Engineer: The target is the stage 0 sporulation protein A homolog from Eubacteriales.

Target sequence: MYGLRILLADPDPHSRKNLKGILGRAGHQVFAEAGDGRIAAQLAFNRQPDMVILDVNLPVRDGLEVARVLEEHRVAPVLLLIGGDYWEVLERAKEAGVYGCLVKPVSEATIIPEVEIAWTNFQRIRRLEEENRELRETLETRKLVEKAKGILMEKRGITEGEAYQFMRKLSMDRCTSLGRIAKAVLRGEVM

Starting binder sequence: MKRRIVEREDTTTVYLENDDGRKLRFVFAIEDSSLRLLGKRKVKLTPDEAQALISAFFELKNKLR

Folding the sequences together gives this model.
Amino acid sequence: MYGLRILLADPDPHSRKNLKGILGRAGHQVFAEAGDGRIAAQLAFNRQPDMVILDVNLPVRDGLEVARVLEEHRVAPVLLLIGGDYWEVLERAKEAGVYGCLVKPVSEATIIPEVEIAWTNFQRIRRLEEENRELRETLETRKLVEKAKGILMEKRGITEGEAYQFMRKLSMDRCTSLGRIAKAVLRGEVM
Amino acid sequence: MKRRIVEREDTTTVYLENDDGRKLRFVFAIEDSSLRLLGKRKVKLTPDEAQALISAFFELKNKLR
Repeated sequence: MYGLRILLADPDPHSRKNLKGILGRAGHQVFAEAGDGRIAAQLAFNRQPDMVILDVNLPVRDGLEVARVLEEHRVAPVLLLIGGDYWEVLERAKEAGVYGCLVKPVSEATIIPEVEIAWTNFQRIRRLEEENRELRETLETRKLVEKAKGILMEKRGITEGEAYQFMRKLSMDRCTSLGRIAKAVLRGEVM
Repeated sequence: MKRRIVEREDTTTVYLENDDGRKLRFVFAIEDSSLRLLGKRKVKLTPDEAQALISAFFELKNKLR
């Protein structure tokens, strides 16, 4: 089953009941509900939803404020529920990092595609961010290894290849990464 | 409702046409990996028109992430 665990935050209990019904028929689970922004944020952090659907006008904490905080901590993708103030929300929502909006009145024909699109984009962006992080770490490790080789060549009077093999052997002997060996060399902790 | 998106280097235009034949045109500027609606107006949209516009906006914005 690929159904999503959804946190639904809307101050109107009738709206929540309706949306819960629509989402449930589509195979998603509204496993937690909130009537205000503070509870919504608390539940999102504590219960790890797949997606959060937030009314923009939540009491206690504004829905855009909640969305911004959840995006900053990469908790879950957020869809906003909005009414007639869509012009103002468009301007403010771009900085909050939400993945989409649903204009009231919400229908099954509208909400289900928007949920699927938001989830797909969230997963794509998360995957791209992880790949970018891995590439950056690889580049930094390579830079450290090059510097460490230079130090070993100078201090030991060995060739570049010999310095590299020395570091590889030390990495294997200590069961640690070349990056950590390079740092040790740079800090004067290896000969 | 029919939707057509025309992408250019610095802008993207969204055309909407209702089943009634009503036509709407919105232009977005692309600035520093974000979108801004040009010539934003106090145009009253039906809920379906607003949803179509907003869906297009986020479709484009999410591609820029």

Analyst: All structures and effects on binding are model predictions, with no assay behind them.

Engineer: In the first trial, is there any binding benefit from mutating the binder's glutamine 51 to tyrosine and lysine 61 to tyrosine?

Analyst: None, it's a large predicted liability. The binder can no longer be placed reliably. Its helix residue Gln51 hydrogen-bonds to the backbone of the target's Cys101 and Val103 and packs against Val103 and Thr110, while Lys61 rests on the target's Lys94. A ring may be unable to replace the glutamine's amide, but either mutation could be responsible. The starting design remains our template.

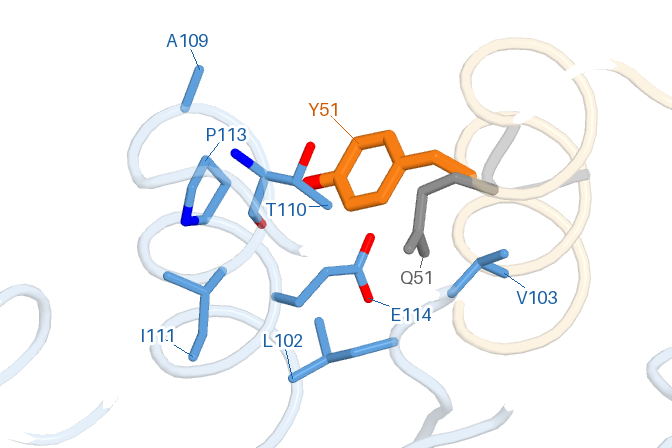
Glutamine 51 to tyrosine, overlaid on the earlier pose near the target's Val103, Thr110 and Glu114, with the old side chain gray, the new one orange and target residues blue. Dashes in these pictures mark polar contacts in a single prediction; the text counts only contacts that most of the models share.

Engineer: Is isoleucine 54 to leucine likely to harm binding?

Analyst: No, it's likely beneficial. This helix position keeps its contacts with the target's Leu90 and Cys101 and now reaches Tyr86. Nearby, the binder's Phe57 and Phe58 pick up the target's Ala93, and Lys61 bonds to the backbone of Ala96, though Arg65 loses Gly97. Leucine branches farther from the backbone, which may fit this hydrophobic patch better. This becomes the template.

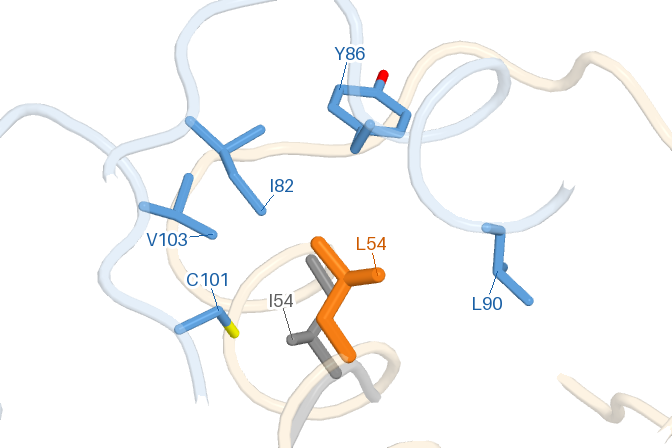
Isoleucine 54 to leucine, among the target's Ile82, Tyr86, Leu90, Cys101 and Val103.

Engineer: With glutamine 51 to phenylalanine and leucine 53 to valine, should the binder keep, gain or lose binding?

Analyst: It's likely to lose a great deal, and no dependable pose emerges. Phenylalanine's side chain cannot make Gln51's hydrogen bonds, and valine is shorter than Leu53, which lies against the target's Trp87 and Leu90. Either could matter. The template stays.

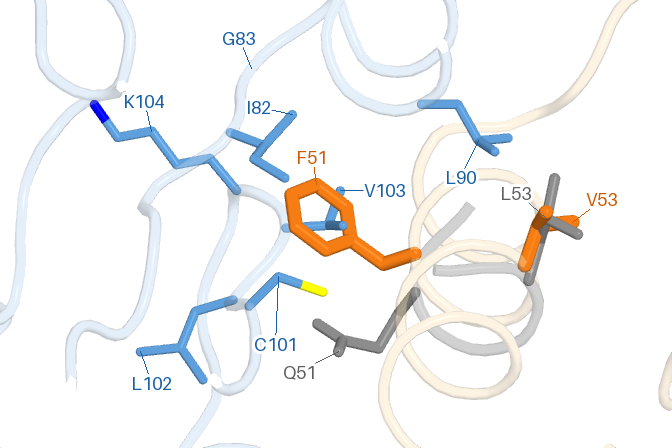
Glutamine 51 to phenylalanine and leucine 53 to valine, overlaid on the earlier pose near the target's Leu90, Cys101 and Val103.

Engineer: Does asparagine 18 to aspartate weaken binding?

Analyst: No, predicted binding looks unaffected. Neither residue at this strand position makes steady contact with the target, so the added charge probably goes unfelt. The mutation isn't kept.

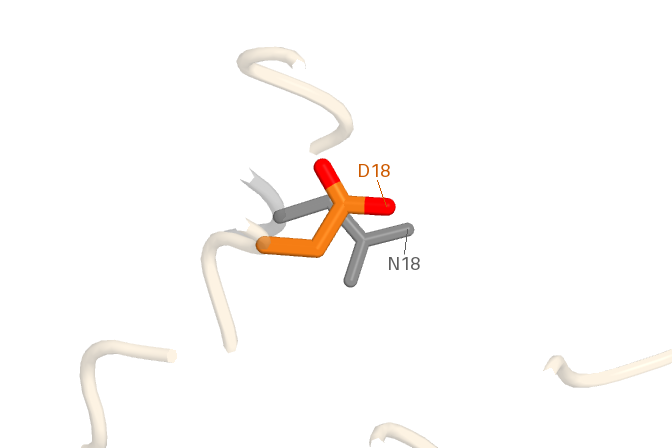
Asparagine 18 to aspartate, with no target residue close enough to draw.

Engineer: With valine 43 to isoleucine and arginine 65 to histidine, is binding tightened or loosened?

Analyst: Seemingly neither, in the model. Loop position 43 keeps its backbone hydrogen bond to the target's Trp87. The binder's terminal Arg65 had a salt bridge to Glu71, hydrogen bonds to Val98 and Tyr99, and packing on Tyr99 and Ile125, whereas histidine only grazes Ile125. Those contacts may be worth less than they look, unless the isoleucine compensates. The template stands.

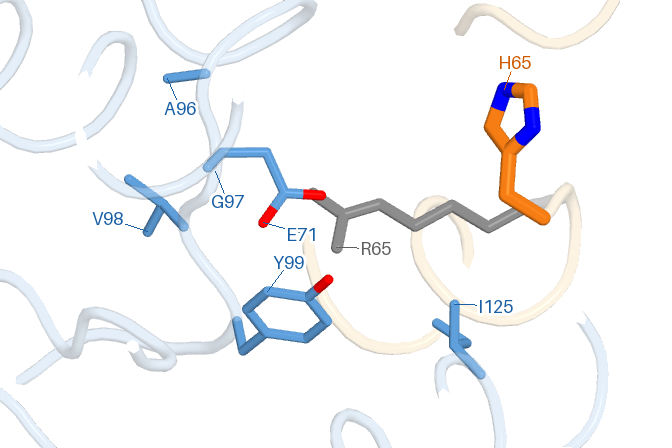
Arginine 65 to histidine, near the target's Glu71, Val98, Tyr99 and Ile125.

Engineer: Any benefit from valine 43 to proline with lysine 61 to phenylalanine?

Analyst: Yes, a predicted benefit. Pro43 keeps the backbone bond and also packs against the target's Trp87, as the binder's Lys42 now does. Phe61 gives up the bond to Ala96 but still lies on the target's Lys94, whose backbone-level bonding with the binder's Leu35 is new. Some contacts with the target's Tyr86 and Ala93 go. Proline may stiffen the loop, and phenylalanine removes a positive charge beside Lys94, but the credit can't be divided. Both enter the template.

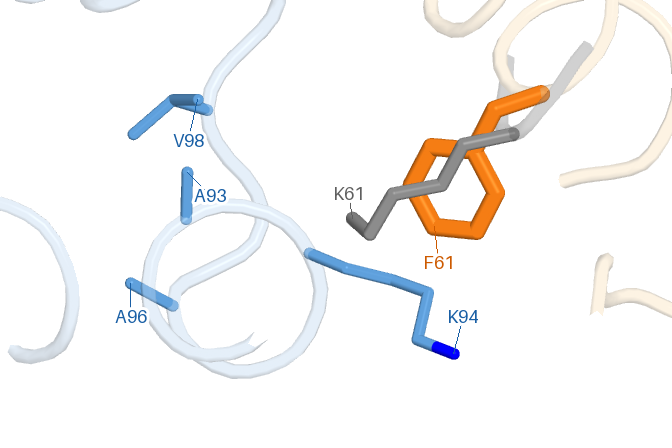
Lysine 61 to phenylalanine, beside the target's Ala93, Lys94, Ala96 and Val98.

Engineer: Are lysine 42 to arginine and leucine 54 to alanine likely to be harmful?

Analyst: Yes, likely harmful. In the loop, Arg42 leans on the target's Trp87 as lysine did. Ala54 only brushes the target's Leu90, Cys101 and Val103, so an underfilled hydrophobic patch is the likelier cause. Neither is carried forward.

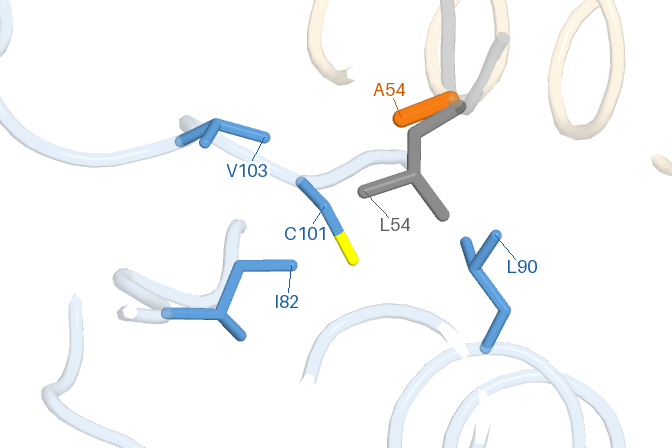
Leucine 54 to alanine, facing the target's Ile82, Leu90, Cys101 and Val103.

Engineer: Is the serine 55 to threonine variant expected to keep, gain or lose binding?

Analyst: It's likely to keep it. Both hydroxyls hydrogen-bond from the helix to the target's Glu114. Threonine adds packing there to no evident advantage, so serine stays.

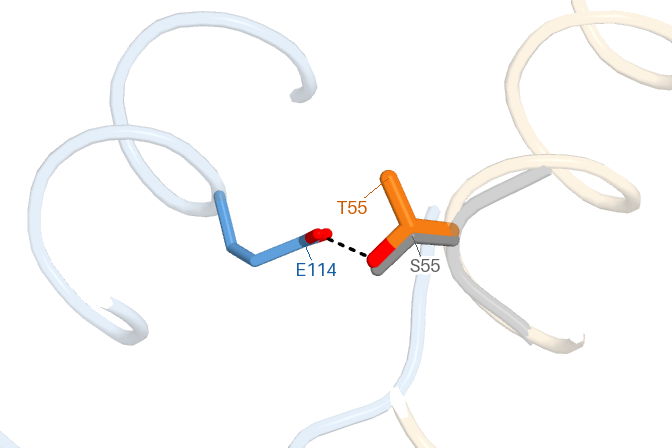
Serine 55 to threonine, next to the target's Glu114.

Engineer: Does serine 34 to threonine weaken binding?

Analyst: No, the prediction is about the same. This strand position only skims the target's Lys94 either way, so an extra methyl probably has little to act on. The template is unchanged.

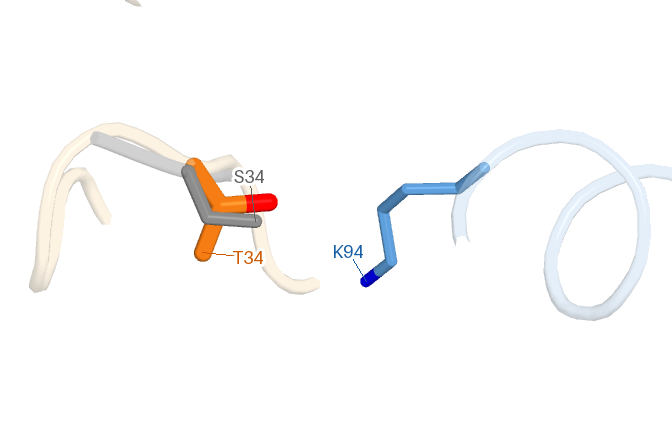
Serine 34 to threonine, near the target's Lys94.

Engineer: Do glutamine 51 to valine and phenylalanine 57 to leucine tighten or loosen binding?

Analyst: They loosen it sharply, by the look of the prediction, which leaves the binder's position uncertain. Valine lacks Gln51's amide, and leucine replaces a helix ring that covered the target's Leu90 and Lys94. Small and large replacements for Gln51 have now fared alike, pointing to its hydrogen bonds, although each came with another mutation. We keep the template.

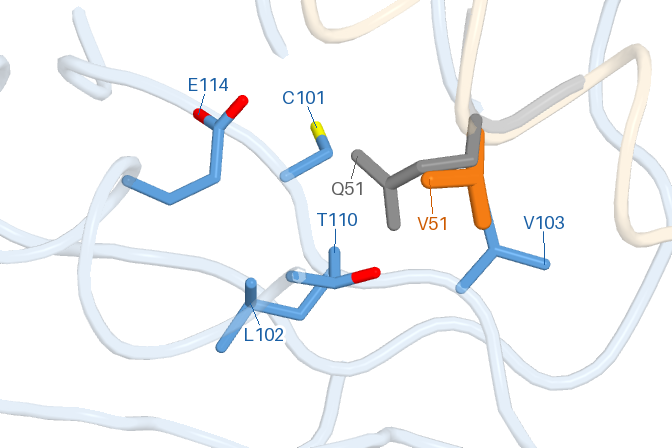
Glutamine 51 to valine, overlaid on the earlier pose near the target's Cys101, Val103 and Thr110.

Engineer: Is there any benefit from lysine 42 to arginine with leucine 54 to tyrosine?

Analyst: Yes, a gain is predicted. Tyr54 keeps the target's Leu90 and Cys101, extends to Ile82, Tyr86 and Val103, and hydrogen-bonds to Tyr86's backbone, while the binder's Ala50 loses Val103. Arg42 again rests on Trp87. It also accompanied Ala54, so position 54 separates those two outcomes. The ring probably fills the patch while its hydroxyl finds a polar partner. Both mutations join the template.

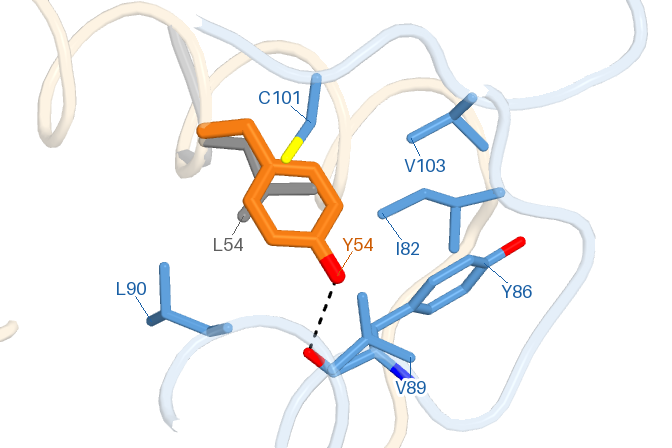
Leucine 54 to tyrosine, among the target's Ile82, Tyr86, Val89, Leu90, Cys101 and Val103.

Engineer: Would arginine 42 to methionine and tyrosine 54 to methionine be harmful?

Analyst: Yes, they likely would. Met42 still touches the target's Trp87. Met54 holds Tyr86, Leu90 and Cys101 but loses Ile82, Val103 and the hydrogen bond, which small packing gains elsewhere apparently don't offset. The template stays.

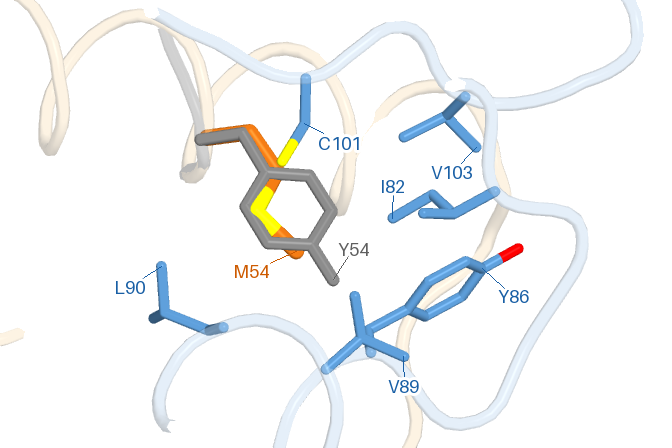
Tyrosine 54 to methionine, among the target's Ile82, Tyr86, Leu90, Cys101 and Val103.

Engineer: What is expected from tyrosine 54 to valine with lysine 63 to phenylalanine: binding kept, gained or lost?

Analyst: Likely lost, to a clear degree. Val54 reaches the target's Leu90, Cys101 and Val103, but not Ile82 or Tyr86. Helix position 63 hardly meets the target's Arg124 before or after, so suspicion falls on the missing tyrosine. Neither mutation is kept.

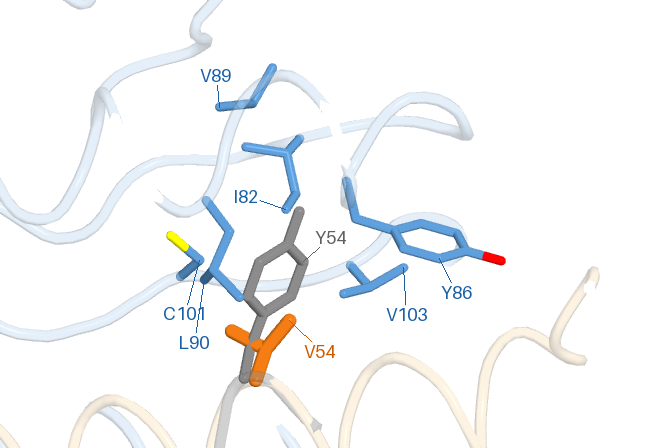
Tyrosine 54 to valine, facing the target's Ile82, Tyr86, Leu90, Cys101 and Val103.

Engineer: Do phenylalanine 58 to tyrosine and arginine 65 to tyrosine weaken binding?

Analyst: Yes, in the prediction they do. Tyr58 still lies along the target's Val98 to Cys101 but loses Ala93. Tyr65 keeps Ile125 and makes a backbone bond with Arg124, but drops the Glu71 salt bridge and the bonds to Gly97 and Val98. The binder's Phe61 and Asn62 also lose Lys94 and Tyr99, respectively. Since His65 was tolerated, a poorly accommodated hydroxyl at 58 is plausible, though it isn't isolated. The template holds.

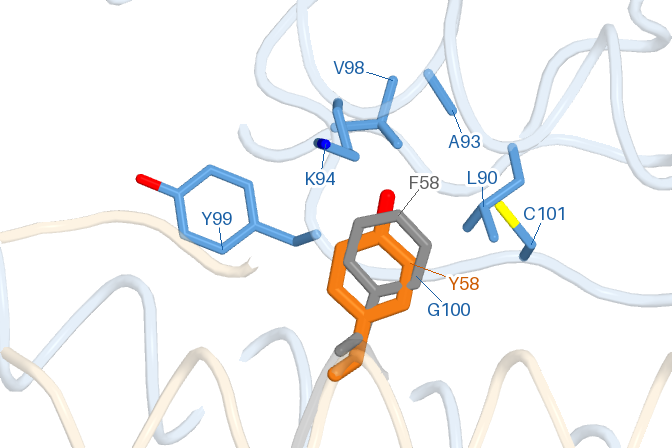
Phenylalanine 58 to tyrosine, near the target's Ala93, Val98, Tyr99, Gly100 and Cys101.

Engineer: With phenylalanine 26 to histidine and proline 43 to leucine, is binding tightened or loosened?

Analyst: Greatly loosened, the model suggests, with no trustworthy pose. The binder's Phe26, on a strand, and Pro43 both packed against the target's Trp87. Histidine is more polar and leucine frees the loop, so either might disrupt that enclosure. Both are dropped.

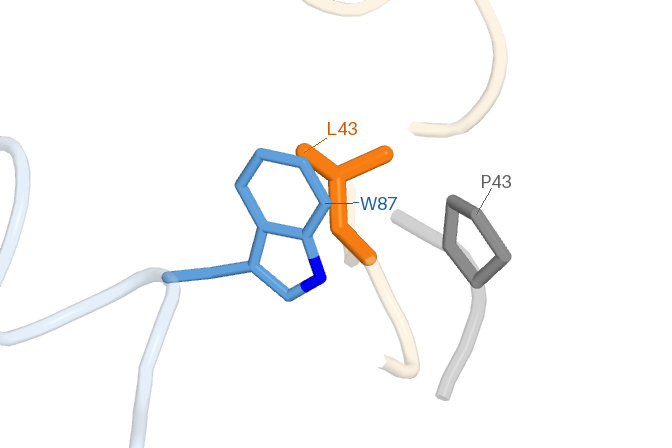
Proline 43 to leucine, overlaid on the earlier pose beside the target's Trp87.

Engineer: Which design is best overall, and what does this target want?

Analyst: The current template, carrying Arg42, Pro43, Tyr54 and Phe61, is predicted to bind far better than the start, with a confidently modelled interface.

Final sequence: MKRRIVEREDTTTVYLENDDGRKLRFVFAIEDSSLRLLGKRRPKLTPDEAQALYSAFFELFNKLR

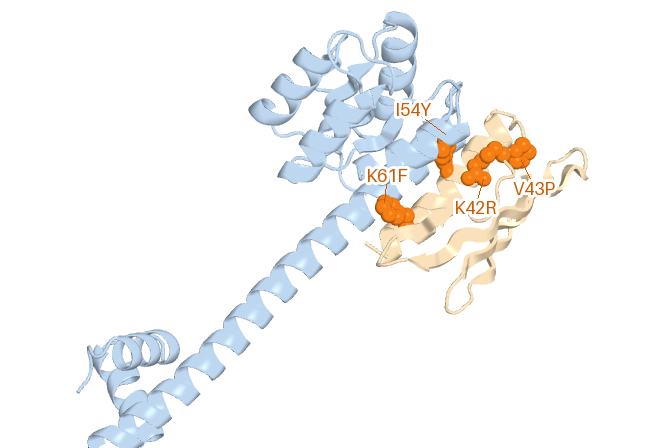
The final complex, with the target pale blue, the binder pale orange and side chains that differ from the start as orange spheres.

Analyst: The predictions favor enclosing the target's Trp87 with the binder's Phe26, Leu37, Pro43, Leu45 and Leu53, with Arg42 alongside. On the binder's helix, they favor tyrosine at 54 to span the patch from Ile82 to Val103, and phenylalanines at 57, 58 and 61 over Leu90, Lys94 and the Val98 to Cys101 stretch. Polar anchors come from the binder's Gln51 and Asn62, which bond to target backbone, and a small hydroxyl residue at 55 facing Glu114.

They argue against replacing Gln51, shrinking Tyr54, adding a hydroxyl at 58 or disturbing the residues around Trp87, though those warnings all come from paired mutations. The substitutions tried at 18 and 34 make little predicted difference.